# Tuning a helical minibinder against a pyridoxamine 5'-phosphate oxidase domain

The target is a pyridoxamine 5'-phosphate oxidase N-terminal domain-containing protein from a Cloacimonadota bacterium, and the binder is a 67-residue miniprotein.

Target sequence: MFENIKQEIFSQFKEMQTVFFATCDNERPYVRPMLLLYVNDKFLVATGTEDAKTPQLKINPNFEFCYFIEKDSGHGYIRGTGRVEFIQDIQIRKHFIDKFSYIRHYWQEPEDPSYILLQLHVDSFEYMRPGEQTSEKVQL

Starting design: SKSEEMEGFFLLVFLAEKNGLTQSEIDEVIDIFFEENDFSGDDFDFDAFKQFVKIMQEVLKRREEQQ

Predicted structure:
């Protein structure tokens, strides 16, 4: 039963989609749109060092994202909660530049100090199926 | 700022998703948009928004013509 809901949740993600991504600065929440990358069953985001969220995440690595889902059956969402990891591996950073044109436009070199690649380690989901009125929580 | 510019861009991608573009179509729109715009990192203005929407509409029109 729970294995089926996990498979359903993961099936909702494409390789790239807009999410609303929350961080904290000393107990104050901040939220903004970001592109959530889903590659080889891993979640990542790319951002810049000038972004206020970067120093926030260095101090408090906790995040939550909200992914809105629309189907013929109605509207739903997936909220993912967890912690970030700053990716230092040059080959991984290069792979994402090569794979995603928007990343390549902002950052051309994997060693660029302004290029921040974060892996999102999701601990739990909250999932409202499109068209339903209640959500389910899933621990990972 | 560059951060605010990127957030505006992410919202334009969100708009493309809501208009039913596929990932490959969104990648194409992004490539054309950045090719036609030389981002200095300073401004995401109304003209950039209009250019993105125009490109998106051209890609959607092409898909309709291929049906």
């Amino acid at each position: 039963m729970f294995e089926n809901i996990k498979q359903e949740i993961f099936s909702q993600f494409k390789e790239m989609q807009t999410v609303f991504f929350a961080t904290c600065d000393n107990e104050r929440p901040y939220v903004r749109p970001m592109l959530l990358l889903y590659v080889n069953d891993k979640f990542l985001v790319a951002t810049g060092t000038e972004d206020a969220k970067t120093p926030q995440l260095k101090i408090n690595p906790n995040f939550e994202f909200c992914y809105f889902i629309e189907k013929d059956s109605g509207h739903g969402y997936i909220r993912g909660t967890g912690r970030v990891e700053f990716i230092q591996d040059i080959q991984i950073r290069k792979h994402f530049i090569d794979k995603f044109s928007y990343i390549r436009h902002y950052w051309q070199e994997p060693e660029d100090p302004s290029y921040i690649l974060l892996q999102l380690h999701v601990d739990s989901f909250e999932y409202m199926r499109p068209g339903e009125q209640t959500s389910e929580k899933v621990q990972l | 700022s560059k951060s605010e510019e990127m957030e505006g861009f992410f919202l334009l991608v969100f708009l493309a998703e809501k208009n039913g573009l596929t990932q490959s179509e969104i990648d194409e729109v992004i490539d054309i948009f950045f090719e036609e715009n030389d981002f200095s990192g300073d401004d995401f203005d109304f003209d950039a928004f209009k250019q993105f929407v125009k490109i998106m509409q051209e890609v959607l029109k092409r898909r309709e013509e291929q049906q």

The binder engages through two helices. Helix 1 lays F10, L11, V13 and F14 across target strand residues T18 and P33 to L35, while its M6 and F9 meet the target's Y106 and Y102. Helix 2 brings D31 and F34 to the target helix bearing S101, Y102, H105 and Y106.

All structures and binding effects here are computed and would need confirming by experiment. Each variant is compared with the working design, the best so far.

## Along helix 1

As a variant of the starting design, S3I+E7M+K18R is predicted to be a weaker binder. I3 cannot make serine's hydrogen bond to target D51, and binder E17 loses one to target T18. These losses may outweigh M7 removing a negative charge near D51. R18 keeps the salt bridge to target E70.

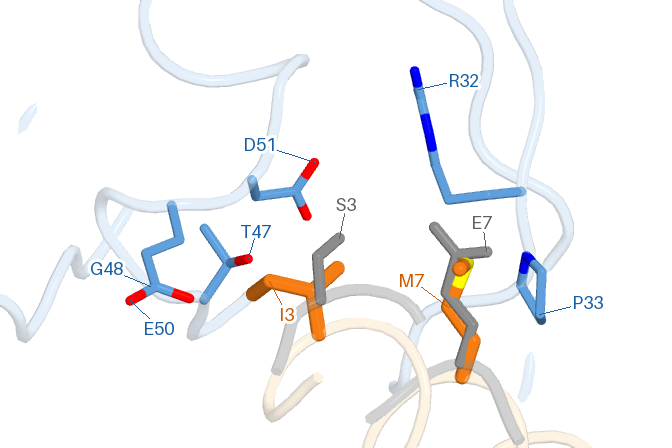
S3I and E7M near target R32, P33 and D51, with old side chains gray, new ones orange and target residues blue. In every panel, a dashed line is a polar contact in that particular model; the discussion ignores those that don't recur across predictions.

F9N+F14Y is computed to be unfavorable. N9 trades aromatic contact with target Y102 for a hydrogen bond to Y106, and Y14 keeps target T18 but leaves F20. Losing nonpolar cover over Y102 is a plausible cost.

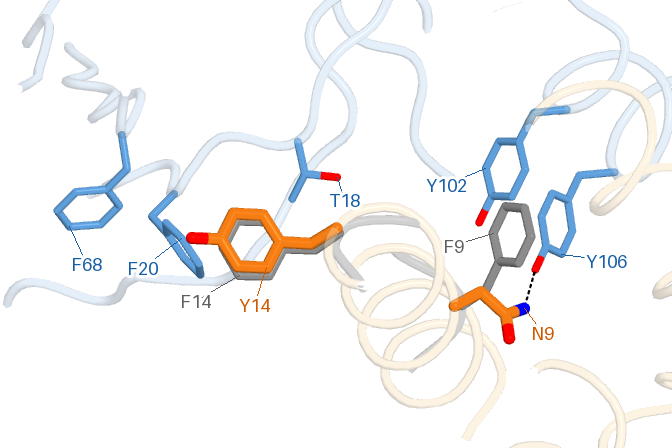
F9N and F14Y with target T18, F20, Y102 and Y106.

The F10A+D31Y variant is a keeper, predicted to bind better, and becomes the working design. A10 gives up target Y102 but still touches P33, M34 and L35, and its backbone now hydrogen-bonds to T18. Y31 only grazes target S101, where aspartate made a hydrogen bond. Binder Q23 and I30 newly reach target K14 and M16, suggesting that the smaller residue at 10 lets the binder settle differently, though neither substitution is tested alone.

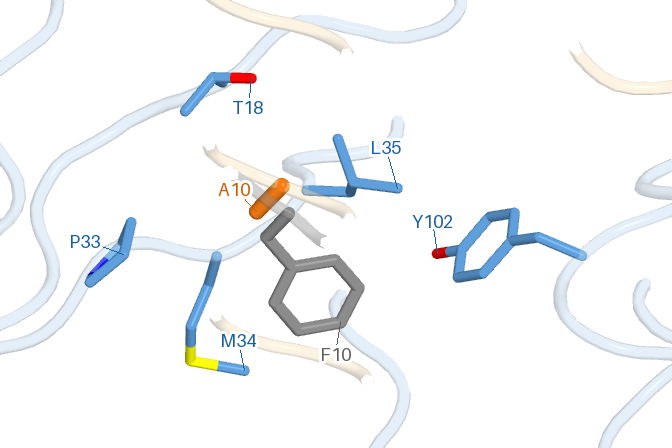
F10A with target T18, P33, M34, L35 and Y102.

## Where both helices meet the target

F9L+Q23N is predicted to make a stronger binder and is carried forward. L9 retains phenylalanine's contacts with target L35 and Y102. On helix 2, N23 still touches target K14, takes up M16 as binder I30 leaves it, and hydrogen-bonds to the backbone of E15 and M16. The shorter amide seems well placed for this exposed main chain.

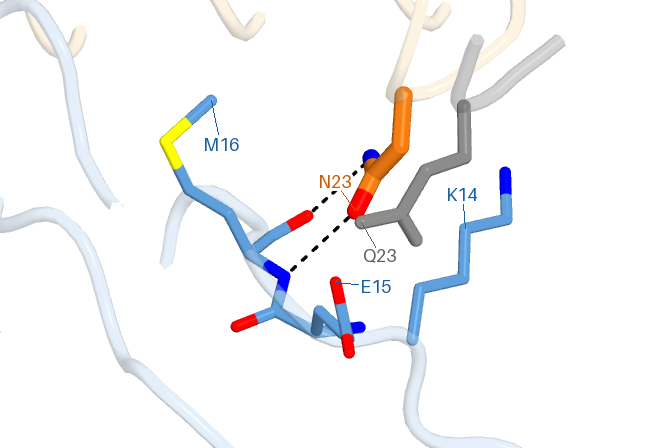
Q23N beside target K14, E15 and M16.

For E7Q+I30G, the modelled effect is strongly unfavorable. Q7 stays against target R32 and sheds the charge near D51, but G30 abandons target Y102. Glycine removes a hydrophobic side chain and tends to destabilize helices, making it the likelier culprit.

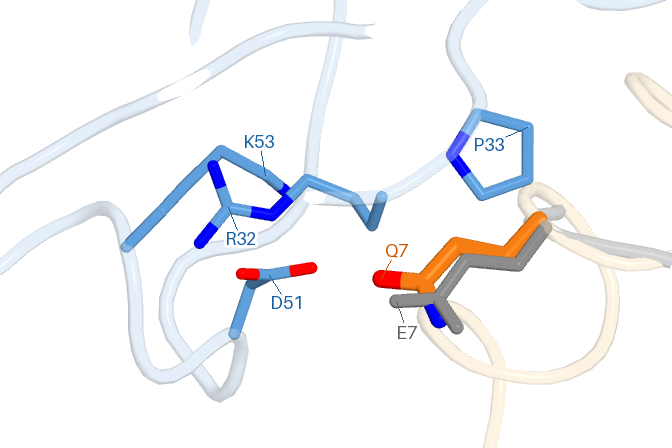
E7Q near target R32, P33 and D51.

The A10Q+E17M+F34T variant is dropped, with far worse predicted binding. No reliable bound arrangement emerges, so only the old contacts offer clues. Glutamine may crowd alanine's place against target P33 to L35, methionine lacks the polar group of binder E17 near target T18, and threonine cannot match F34's reach across target Y102, H105 and Y106.

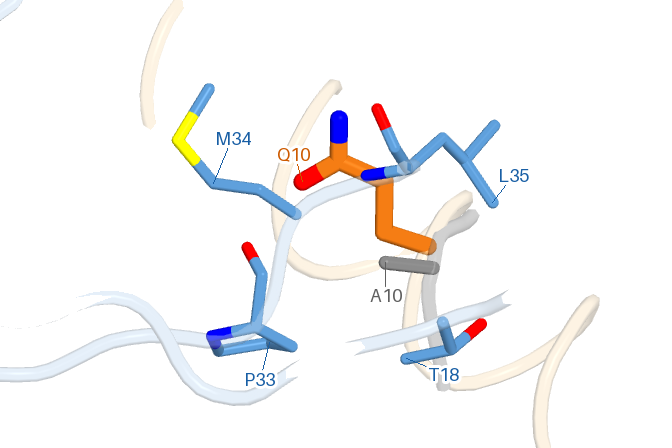
A10Q with target T18, P33, M34 and L35.

## The target's strands and neighboring loop

F14L+Y31D+S40K is expected to be a stronger binder and becomes the working design. L14 keeps the backbone hydrogen bond and contact with target T18 while releasing F68. The restored D31 only brushes target S101 and R104, and loop residue K40 makes no lasting contact. Binder E7 and I30 gain target P33 and S101, but the contacts do not single out a cause.

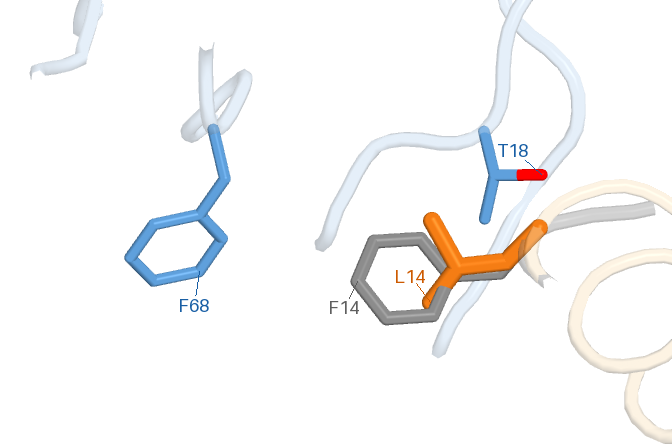
F14L beside target T18 and F68.

L14F+D27T has essentially no predicted effect, so the working design stands. F14 adds contact with target F20 and F68, while T27 loses aspartate's hydrogen bonds to target S101. A gain and a loss could be cancelling, or both could be minor.

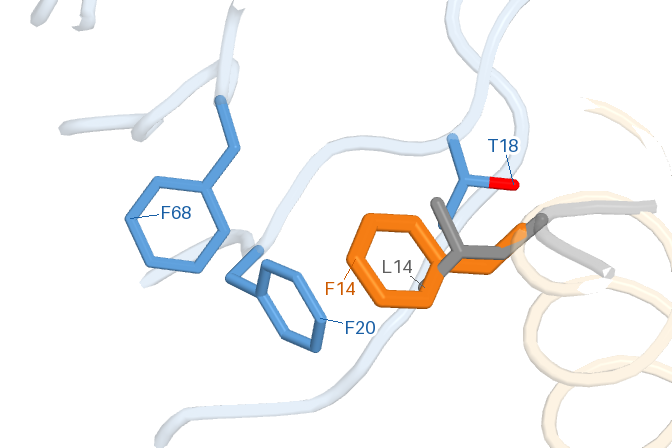
L14F with target T18, F20 and F68.

The V13M+N23Q variant is set aside, computed to bind far worse. M13 still touches target L35, but Q23 loses the hydrogen bonds to the backbone of target E15 and M16. Binder L14 also loses its bond to target T18. Either longer side chain could be holding the binder away from the strands.

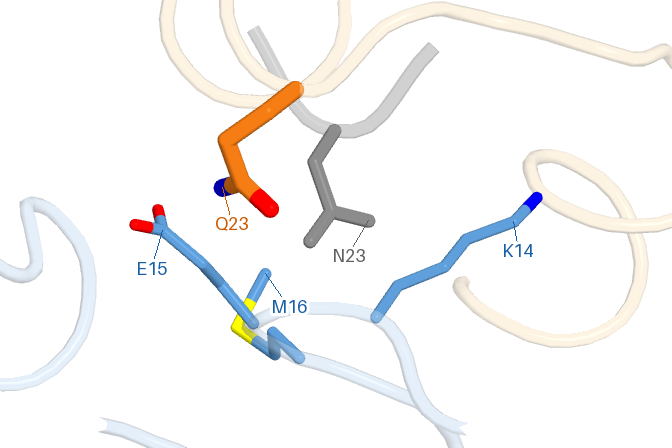
N23Q beside target K14, E15 and M16.

## The tip of helix 1 and the middle of the interface

K2R+S3T+D27T is predicted to be about as effective as the working design, which stays unchanged. R2 rests on target Y106 as lysine did, and T3 preserves a hydroxyl for hydrogen bonding to target D51. T27 again gives up the bonds to target S101, which suggests they are dispensable.

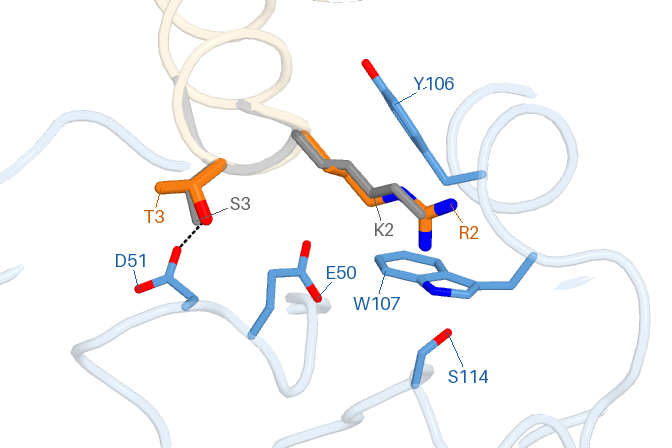
K2R and S3T near target D51, Y106 and W107.

L14K+I26Y is strongly unfavorable in the model. K14 on the binder keeps T18 on the target and adds a hydrogen bond to its F68 backbone, while Y26 still touches target M16. However, binder E17 and N23 lose their bonds to the backbone of target T18 and E15. The bulky tyrosine may displace these neighbors, though lysine could contribute.

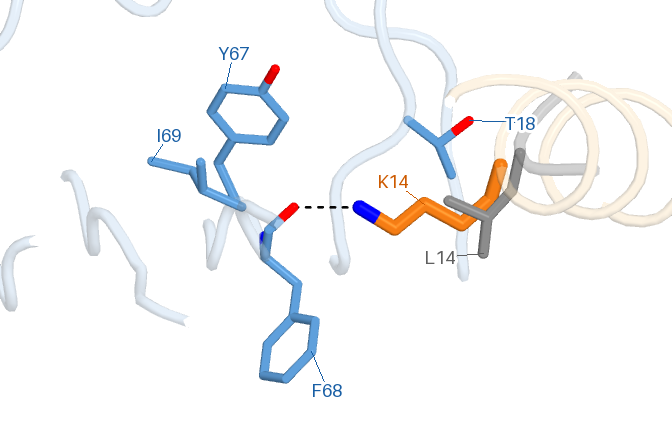
L14K with target T18, Y67, F68 and I69.

The K2A+L14Q variant brings no predicted gain or loss and is not adopted. A2 still touches target Y106, and Q14 retains leucine's contact and backbone hydrogen bond with target T18. A bond made by the main chain needs no particular side chain, which may explain why a polar residue fits.

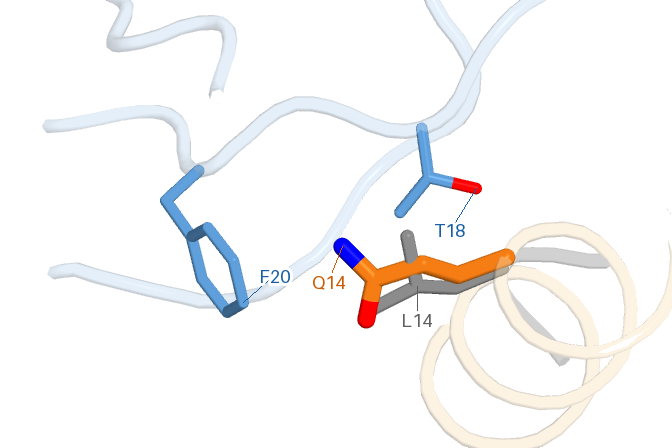
L14Q beside target T18 and F20.

## Around target M16, L35 and Y106

E5R+N23D is predicted to make a weaker binder. R5 loses glutamate's hydrogen bond to target Y106. D23 forms a salt bridge with target K14 but forfeits the bonds to the E15 and M16 backbone. Aspartate lacks asparagine's hydrogen-bond donor, and an exposed charge pair may be poor compensation.

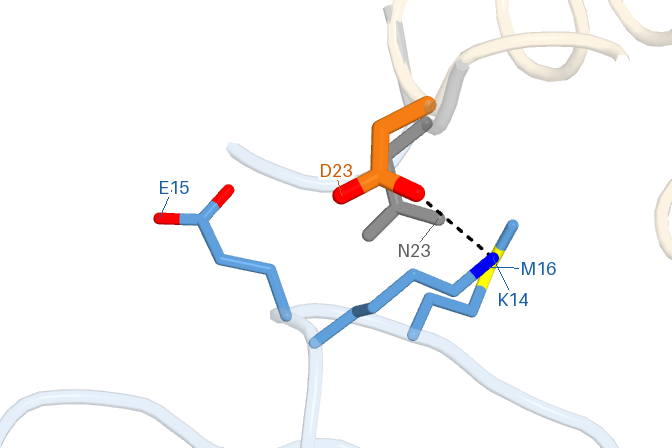
N23D beside target K14, E15 and M16.

For V13H+L14S, the computed effect is strongly unfavorable. H13 touches target M16 as well as L35, and S14 holds on to target T18, but binder E17 and N23 again lose bonds to the target backbone. Both variants that enlarge V13 fare badly, hinting at limited room, although each carries another substitution.

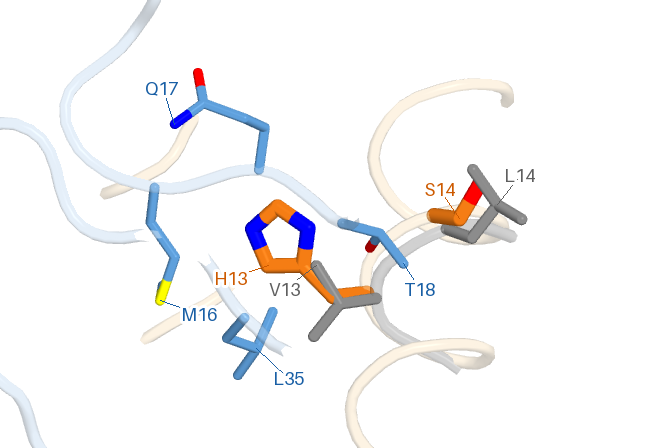
V13H and L14S with target M16, Q17, T18 and L35.

The L9F+G41N variant is dropped for worse predicted binding. F9 touches target L35 in addition to Y102, and loop residue N41 stays clear of the target. Binder E5 loses its hydrogen bond to target Y106, and binder N23 its contact with target M16. The ring may nudge the helices, or the loop may need glycine's flexibility.

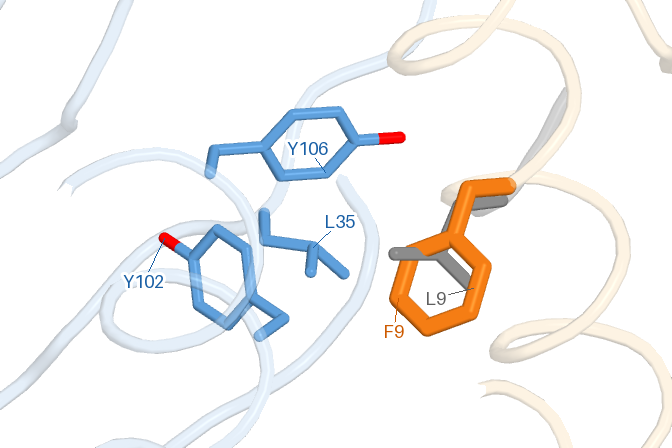
L9F with target L35, Y102 and Y106.

L14I+I26A is modelled as an equally effective binder and is not taken up. I14 touches target T18 without the backbone hydrogen bond, A26 only skims target M16, and binder E17 loses its bond to T18. These losses cost little here, so broken bonds alone cannot explain the large setbacks elsewhere.

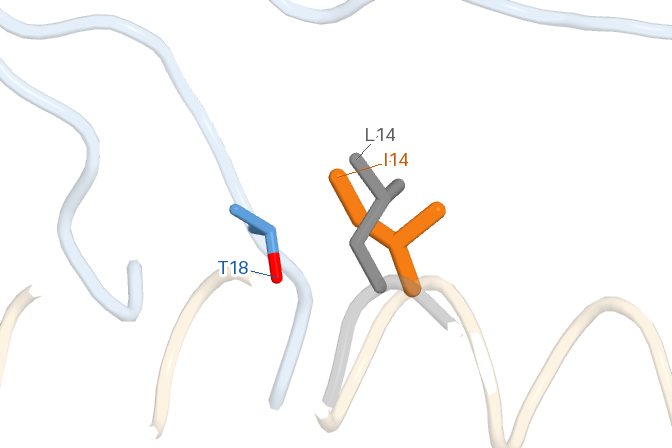
L14I beside target T18.

E5L+I26Y is predicted to be strongly unfavorable. L5 lies against target Y106 but cannot hydrogen-bond to it. Y26 leaves target M16 and barely reaches K14, while binder E17 and N23 lose bonds to the target backbone. Both tyrosine variants fare badly and the alanine variant does not, suggesting that position 26 tolerates shrinking better than growth.

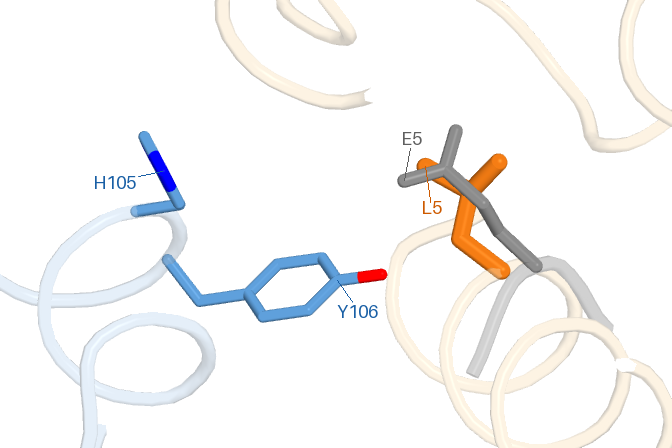
E5L beside target H105 and Y106.

## The assembled interface

The best design overall comes from the F14L+Y31D+S40K step and is predicted to bind far better than the start, with a confidently modelled interface. Its net substitutions are F9L, F10A, F14L, Q23N and S40K.

Final design: SKSEEMEGLALLVLLAEKNGLTNSEIDEVIDIFFEENDFKGDDFDFDAFKQFVKIMQEVLKRREEQQ

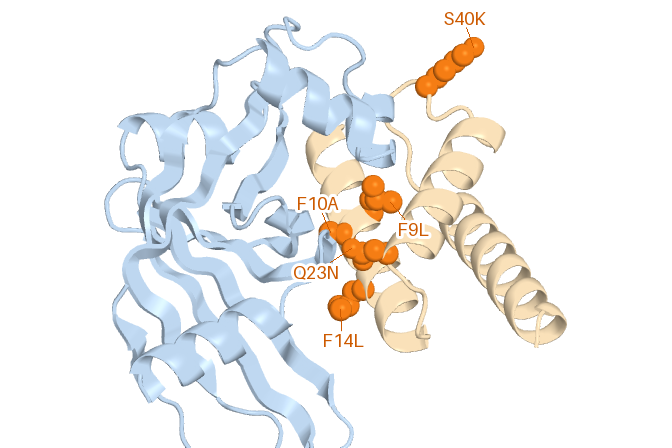
The final complex, with the target pale blue, the binder pale orange and side chains that differ from the start as orange spheres.

## What this target wants

The predictions favor compact nonpolar side chains on helix 1: L9 against target Y102, and A10 and V13 against the strand around target L35. On helix 2 they favor asparagine at 23, bonding to the backbone of target E15 and M16, and keeping hydrophobic I30 and F34 against the target helix from S101 to Y106.

At the edges, the favored designs keep a hydroxyl at binder position 3 for target D51 and glutamate at 5 for target Y106. They also retain binder E7, E17 and K18, beside target R32, T18 and E70 respectively. Positions 2, 14 and 27 appear more forgiving, with leucine, phenylalanine, glutamine and isoleucine all tolerated at 14.

The predictions argue against extra bulk at 10, 13 or 26, glutamine or aspartate at 23, and glycine at 30. Because every variant combines substitutions, these preferences remain inferences.